# Design review of a nanobody against Cas2

The target was the CRISPR-associated endoribonuclease Cas2 from Desulfurella.

Target sequence: MTKNYVVIYDITDSKNRYKIARFLFEYGIRTQYSVFEVEVKNSQFNKFIGLLGRKIKKPADKIYIYQLDKNNLKNIQRIGNYENSVIFDFFV

Starting nanobody, numbered sequentially along the chain: QVQLQESGGGLVQAGGSLRLSCAASGSDLISYATTWYRQAPGKQREWVATMFRSGLAIYASSVEGRFTLSRDNAKNTVYLQMNSLKPEDTAVYYCNLSRSSAMYWGQGTQVTVSS

Modelled complex:
């Protein structure tokens, strides 16, 4: 079984910001500069949280994870579009 | 090694429909999130729609209600059904597969919508 989340982060170091984005693309899609919409297996969630925490410098860096049920995620109202040109740099 | 074959693009009149296909070999699509992006001339590539591994699909606002993702596990293929096409949907459409430590791209298929 899986759950869905919106991940919002505020990370000061650009190298760590890149590492977080690269990691989060394994679970979902970036819908804003520092916002991902992801899906995580229930059995992997604690590991997912742990791996995220290891990529930031506390307490300055922040990651908030909002769980949404699948209907709420499907029904998000989206105004404007995010361009994802940066995604090509991950695998060049 | 995973390879992707996109197909189904072409020229269509405004208001028409097309179905894009992203067929995978070398691994099962069910293990990946599948995403369509598109890129119009002179613009940045933009997100269109994502199907998560669970089968849940989410859509960019510009295509919500007109485009529908589906997956055929037996054919190892994800489809993007595009209805009520508009000239602004004209772009090269790219299929992307992603999971832990892996991301794969197709070469793209051209969609042209005439007014």
């Amino acid at each position: 079984m899986t759950k869905n989340y919106v991940v919002i982060y505020d990370i000061t170091d650009s190298k760590n910001r890149y590492k977080i984005a690269r990691f989060l693309f394994e679970y979902g899609i970036r819908t804003q500069y520092s916002v991902f919409e992801v899906e995580v297996k229930n059995s992997q969630f604690n590991k997912f949280i742990g791996l995220l925490g290891r990529k930031i410098k506390k307490p300055a860096d922040k990651i908030y994870i909002y769980q949404l049920d699948k209907n709420n995620l499907k029904n998000i109202q989206r105004i404007g579009n995010y361009e994802n040109s940066v995604i090509f740099d991950f695998f060049v | 090694q995973v390879q992707l074959q996109e197909s189904g693009g072409g020229l269509v009149q405004a208001g028409g429909s097309l179905r894009l296909s992203c067929a995978a070999s070398g691994s099962d699509l069910i293990s990946y999130a599948t995403t369509w992006y598109r890129q119009a001339p002179g613009k940045q590539r933009e997100w269109v729609a994502t199907m998560f591994r669970s089968g849940l699909a989410i859509y960019a606002s510009s295509v919500e209600g007109r485009f529908t993702l589906s997956r055929d596990n037996a054919k190892n293929t994800v489809y993007l059904q595009m209805n009520s096409l508009k000239p602004e949907d004209t772009a090269v459409y790219y299929c992307n597969l992603s999971r832990s430590s892996a991301m794969y791209w197709g070469q793209g298929t051209q969609v042209t919508v005439s007014s």

All structures and binding outcomes here were predicted from modeled complexes, and none was measured.

Trial 1. The binder mutations were S54->V in CDR2, and S100->N and M103->D in CDR3. S54 had hydrogen-bonded to target E39, S100 had bonded to target E26, and M103 had rested against target F25 and F91. Incorporating them was predicted to reduce affinity sharply relative to the starting design, the first incumbent. No reliable pose emerged. Placing a charge beside aromatic rings may have contributed.

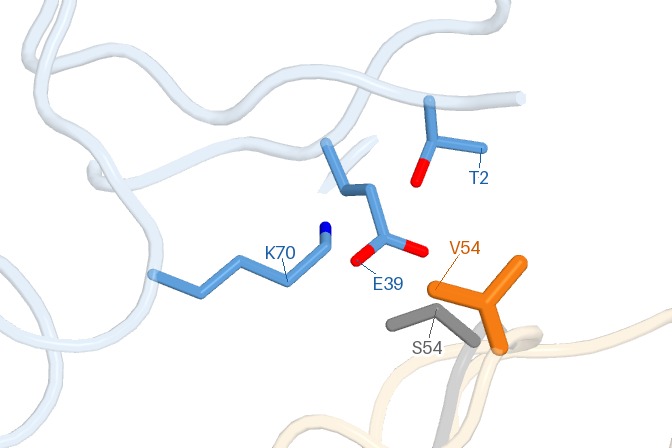
S54->V overlaid on the incumbent's pose, with the old side chain gray, the new one orange, and target T2, E39 and K70 blue. Only one of the repeated predictions is pictured each time, with dashes for its possible hydrogen bonds; the text counts only contacts that most of the models share.

Trial 2. S54->Q and S100->Q lengthened the serines bonded to target E39 and E26, while S101->D changed a residue with no steady partner. Predicted binding suffered badly. Without a dependable model of the complex, the cause stayed open.

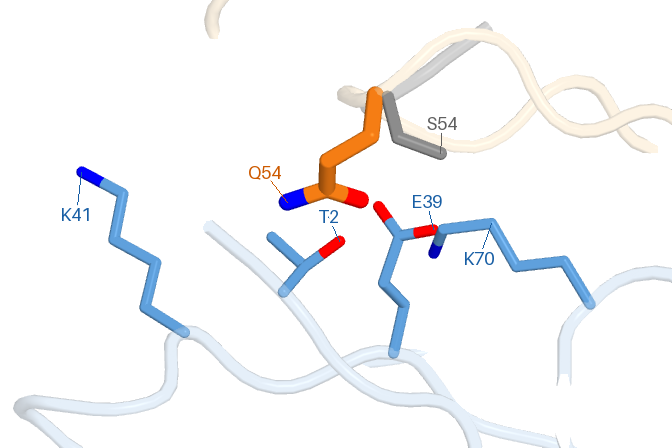
S54->Q overlaid near target T2, E39, K41 and K70.

Trial 3. T50->S, R53->Y and Y59->W all fell in CDR2. T50 and Y59 had grazed target I29 and R78, respectively, and R53 had made a backbone hydrogen bond to target E39 near the like charge of K41. The mutant was computed to be strongly affinity-reducing. It could not be placed with confidence, so any relief of charge repulsion was apparently outweighed.

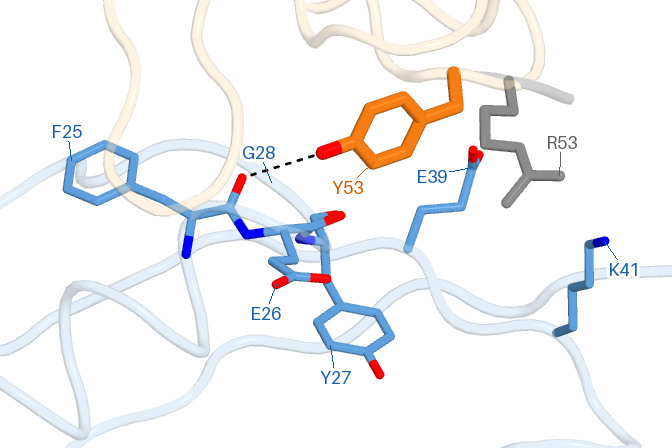
R53->Y with target F25, E26, Y27, G28, E39 and K41.

Trial 4. R53->F and S54->E replaced residues bonded to target E39, and L56->I reshaped a side chain lying against target K70 and K74. Predicted affinity after these mutations was greatly reduced. The pose was uncertain, offering no evidence that the new glutamate paired with a target lysine.

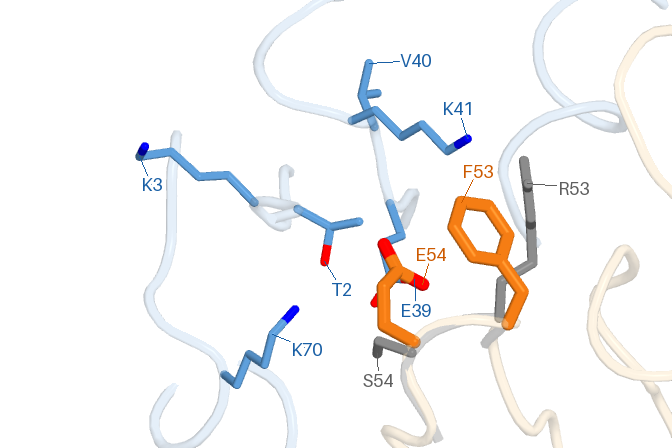
R53->F and S54->E overlaid near target T2, E39, K41 and K70.

Trial 5. S54->N, S100->G and M103->I revisited the hydrogen bonds to target E39 and E26 and the packing against F25 and F91. Incorporating them was expected to weaken affinity severely. No trustworthy complex resulted, although position 103 stayed hydrophobic, and no single mutation could be blamed.

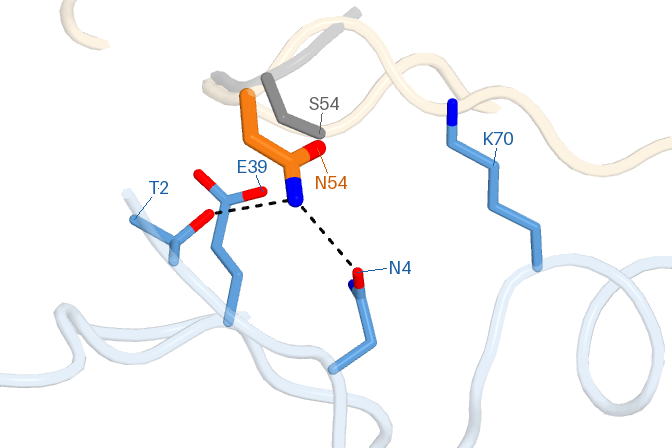
S54->N with target T2, N4, E39 and K70.

Trial 6. A33->L in CDR1 and S101->A in CDR3 altered residues that had made no lasting target contact. For this pair, predicted binding improved, and the variant became the incumbent. L33 reached target Y27 and G28, while A101 brushed target F90. Elsewhere, binder E46, W47 and I58 gained contact with target E83, T31 and E37, respectively, and M103 lost target F91. Leucine plausibly covered surface that alanine was too short to reach, though its effect was not isolated.

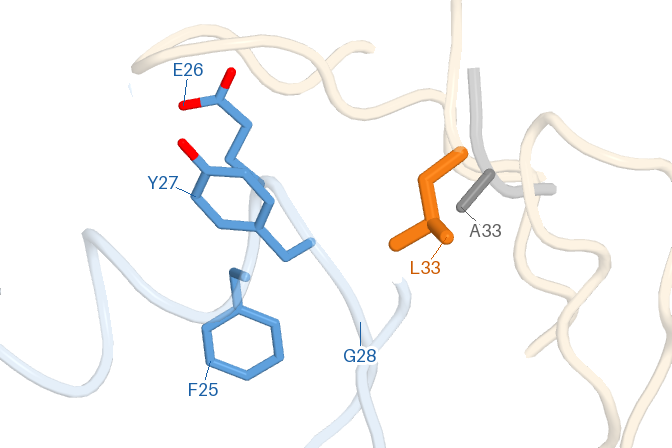
A33->L with target F25, E26, Y27 and G28.

Trial 7. The mutations were L56->A, S100->G and A102->L. L56 had leaned on target K70 and K74, S100 had only skimmed target E26 in this incumbent, and A102 had met target F91. The mutant was predicted to be affinity-enhancing and was carried forward. G100 formed a backbone-to-backbone hydrogen bond with target F25, A56 lightly touched target E39, K70 and L73, and L102 had no steady partner. Binder I58 also picked up target I29. Glycine's flexibility may have helped CDR3 settle against the target helix bearing F25.

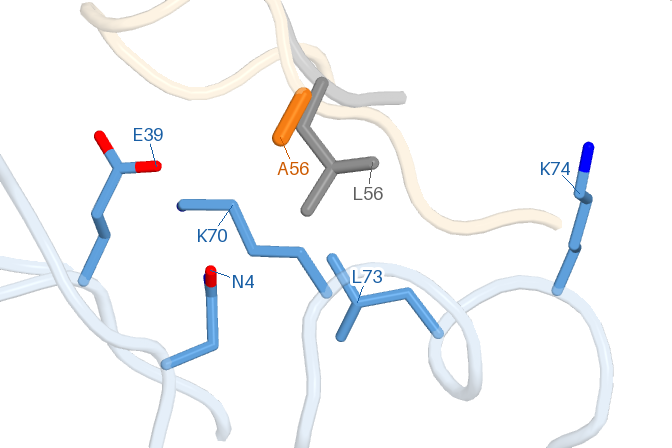
L56->A with target N4, E39, K70, L73 and K74.

Trial 8. S54->N, A56->F and G100->P replaced the serine bonded to target E39, the lightly engaged alanine and the glycine bonded to target F25. Modeled affinity afterward was far lower. N54 kept the backbone bond to target E39 and bonded to N4, F56 lay against target K70, L73 and K74, and P100 met target Y27. The F25 bond disappeared and the pose shifted. Proline, which is rigid and lacks an amide hydrogen, was a plausible cause, as was the bulk at position 56.

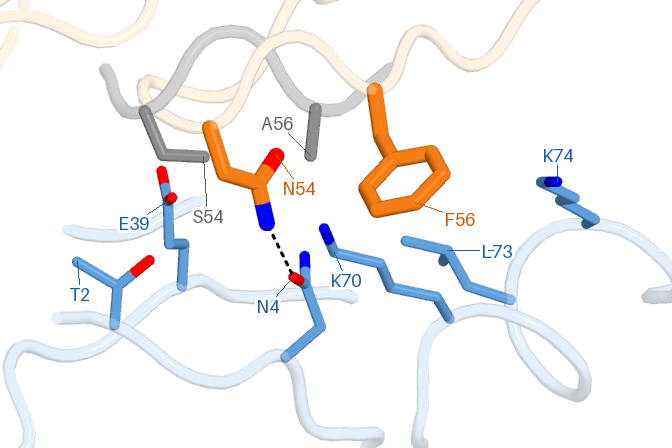
S54->N and A56->F with target N4, E39, K70, L73 and K74.

Trial 9. T50->S, F52->V and R99->G each shortened a side chain. T50 had sat against target I29, F52 had covered target E37, V38 and E39, and R99 had grazed target F25 and E26. Incorporating them was predicted to cut affinity steeply. No convincing pose remained, perhaps because too much packing against the target's strands had been removed.

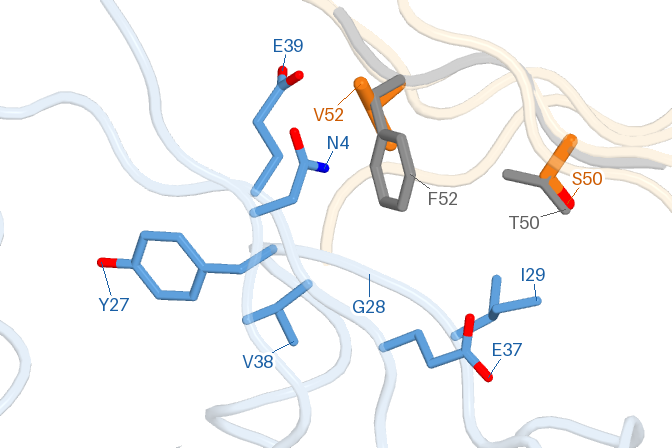
F52->V and T50->S overlaid near target I29, E37, V38 and E39.

Trial 10. L33->A reverted the leucine touching target Y27 and G28, and A101->T changed a residue by then resting on target F90. Computed binding suffered heavily. A33 made no steady contact, T101 met target R22 instead, and binder I58 lost target I29. This supported a role for leucine at 33, although the threonine could also have done harm.

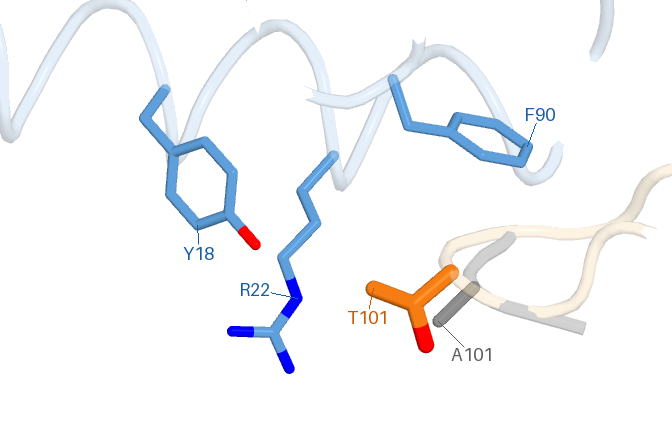
A101->T with target Y18, R22 and F90.

Trial 11. R53->H, S54->K and I58->E came together. R53 had bonded to the backbone of target E26, S54 had bonded to target E39, and I58 had nestled among target I29, E37 and L73. The prediction classed the mutant as strongly affinity-reducing. Its placement was unreliable, but glutamate probably suited that partly hydrophobic, partly acidic patch poorly.

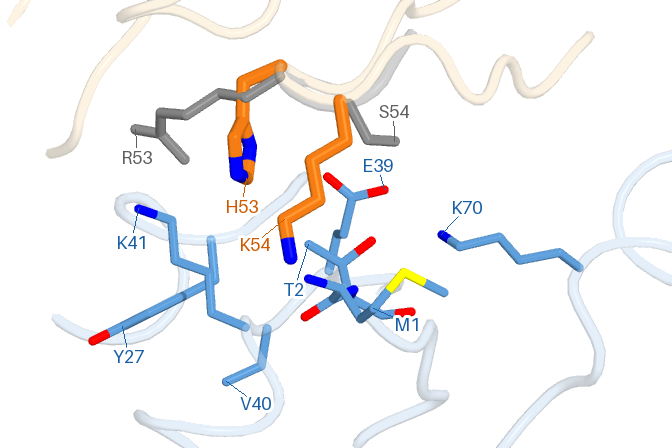
R53->H and S54->K overlaid near target T2, Y27, E39 and K41.

Trial 12. T50->V, F52->H and G100->R changed the residues meeting target I29, the E37 to E39 strand and the F25 backbone, respectively. Expected affinity after these mutations was much reduced. The model gave no firm pose. Histidine, smaller and more polar than phenylalanine, may have covered the strand less well.

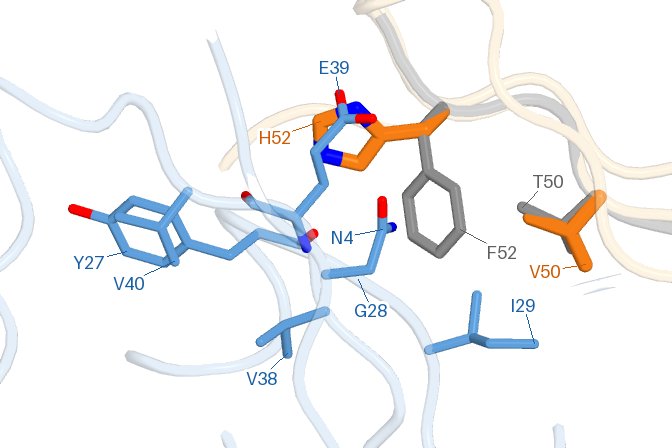
F52->H and T50->V overlaid near target G28, I29, V38 and E39.

Trial 13. F52->L removed the same ring from the target strand, while R53->K and G100->K replaced residues bonded to the backbones of target E26 and F25. Incorporating them was predicted to lower affinity greatly. The complex was left ill-defined, so retaining hydrophobicity at 52 and charge at 53 did not suffice in this combination.

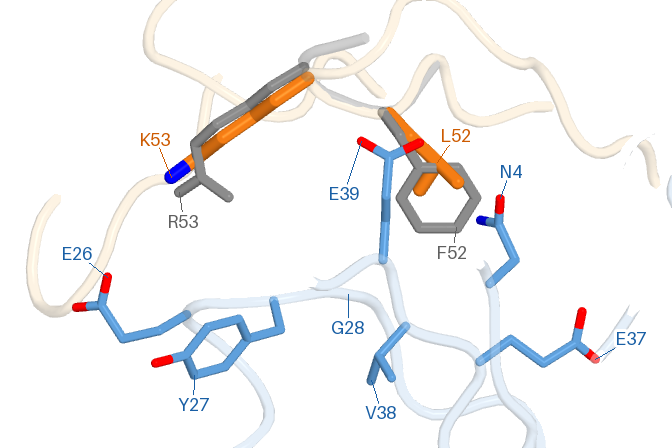
F52->L and R53->K overlaid near target E26, E37, V38 and E39.

Trial 14. R53->Y and G100->V changed those partners of target E26 and F25 while leaving binder F52 intact. Predicted binding again suffered severely, and no credible pose was found. A branched valine might have strained CDR3, but R53->Y had also featured in the loss in trial 3.

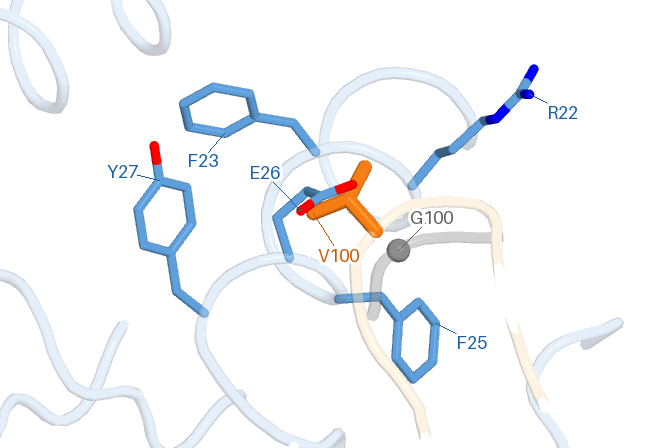
G100->V overlaid near target R22, F23, F25, E26 and Y27.

Trial 15. The mutations were S54->Y, Y59->D and N96->L. S54 had bonded to target E39 through both backbone and side chain, Y59 had made a backbone bond to target R78, and N96 had lacked a steady contact. The mutant was computed to be affinity-enhancing and became the incumbent. Y54 kept the backbone bond and spread across target T2, E39 and K41. D59 retained the bond to target R78, and L96 stayed unengaged. Binder R53 traded its bond to target E26 for a backbone bond to E39, which binder A56 also gained. The ring's broader packing probably helped, and aspartate may have complemented the target arginine, but neither was tested alone.

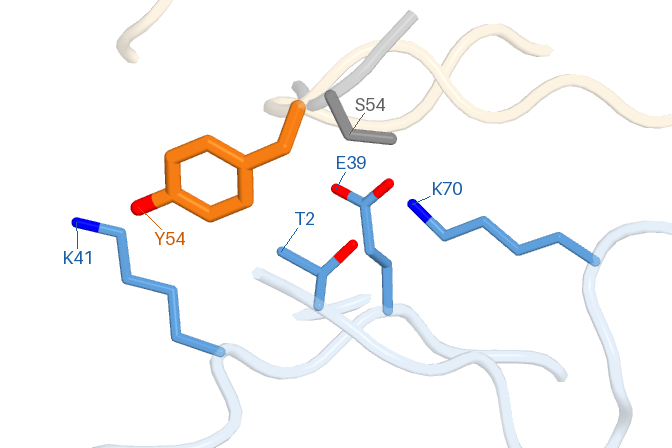
S54->Y with target T2, E39, K41 and K70.

Trial 16. A56->T and G100->N changed residues whose backbones bonded to target E39 and F25, and I58->L altered the side chain against target I29, E37 and L73. Predicted affinity afterward was far weaker. Yet those contacts all persisted, T56 added hydrogen bonds to target E39 and K70, and binder R53 gained a salt bridge to target E26. Binder R53 and D59 lost their backbone bonds to target E39 and R78, but the contacts did not readily explain so large a drop.

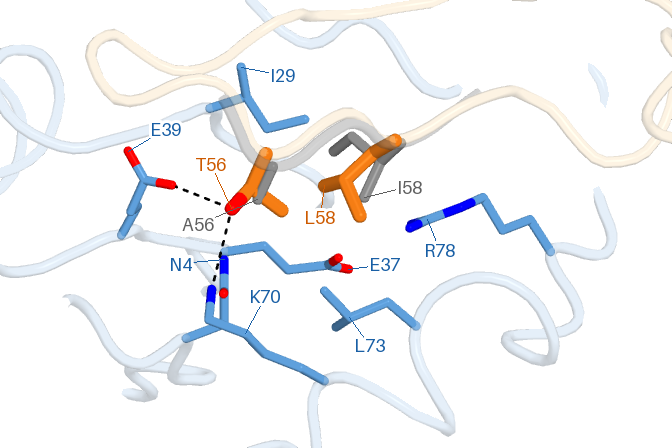
I58->L and A56->T with target I29, E37, E39, K70 and L73.

The best design came from trial 15 and carried A33->L, S54->Y, L56->A, Y59->D, N96->L, S100->G, S101->A and A102->L. It was predicted to bind far better than the start, with a confidently modeled interface.

Final sequence: QVQLQESGGGLVQAGGSLRLSCAASGSDLISYLTTWYRQAPGKQREWVATMFRYGAAIDASSVEGRFTLSRDNAKNTVYLQMNSLKPEDTAVYYCLLSRGALMYWGQGTQVTVSS

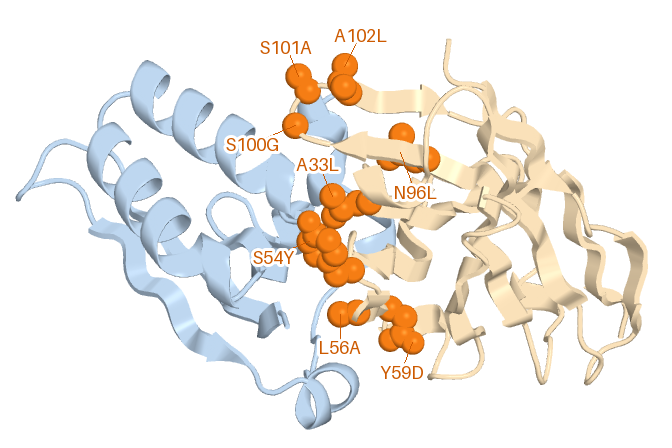
The final complex, with the target pale blue, the binder pale orange and side chains that differ from the start as orange spheres.

The predictions favored hydrophobic cover over the target's strands: binder L33 on target Y27 and G28, binder W47, T50 and I58 around target I29, aromatic F52 along target E37 to E39, and aromatic Y54 across target T2, E39 and K41. They also favored backbone hydrogen bonds, from binder 53, 54 and 56 to target E39, from 59 to target R78, and from 100 to target F25, with small side chains at 56 and 100. In CDR3, R99 paired with target E26, while A101 and M103 met target R22 and F91. Combinations that replaced binder L33, T50, F52, R53, I58, G100 or M103, or enlarged A56, were disfavored, even when they added polar contacts. Because every trial combined mutations, these preferences remained inferences for any single position.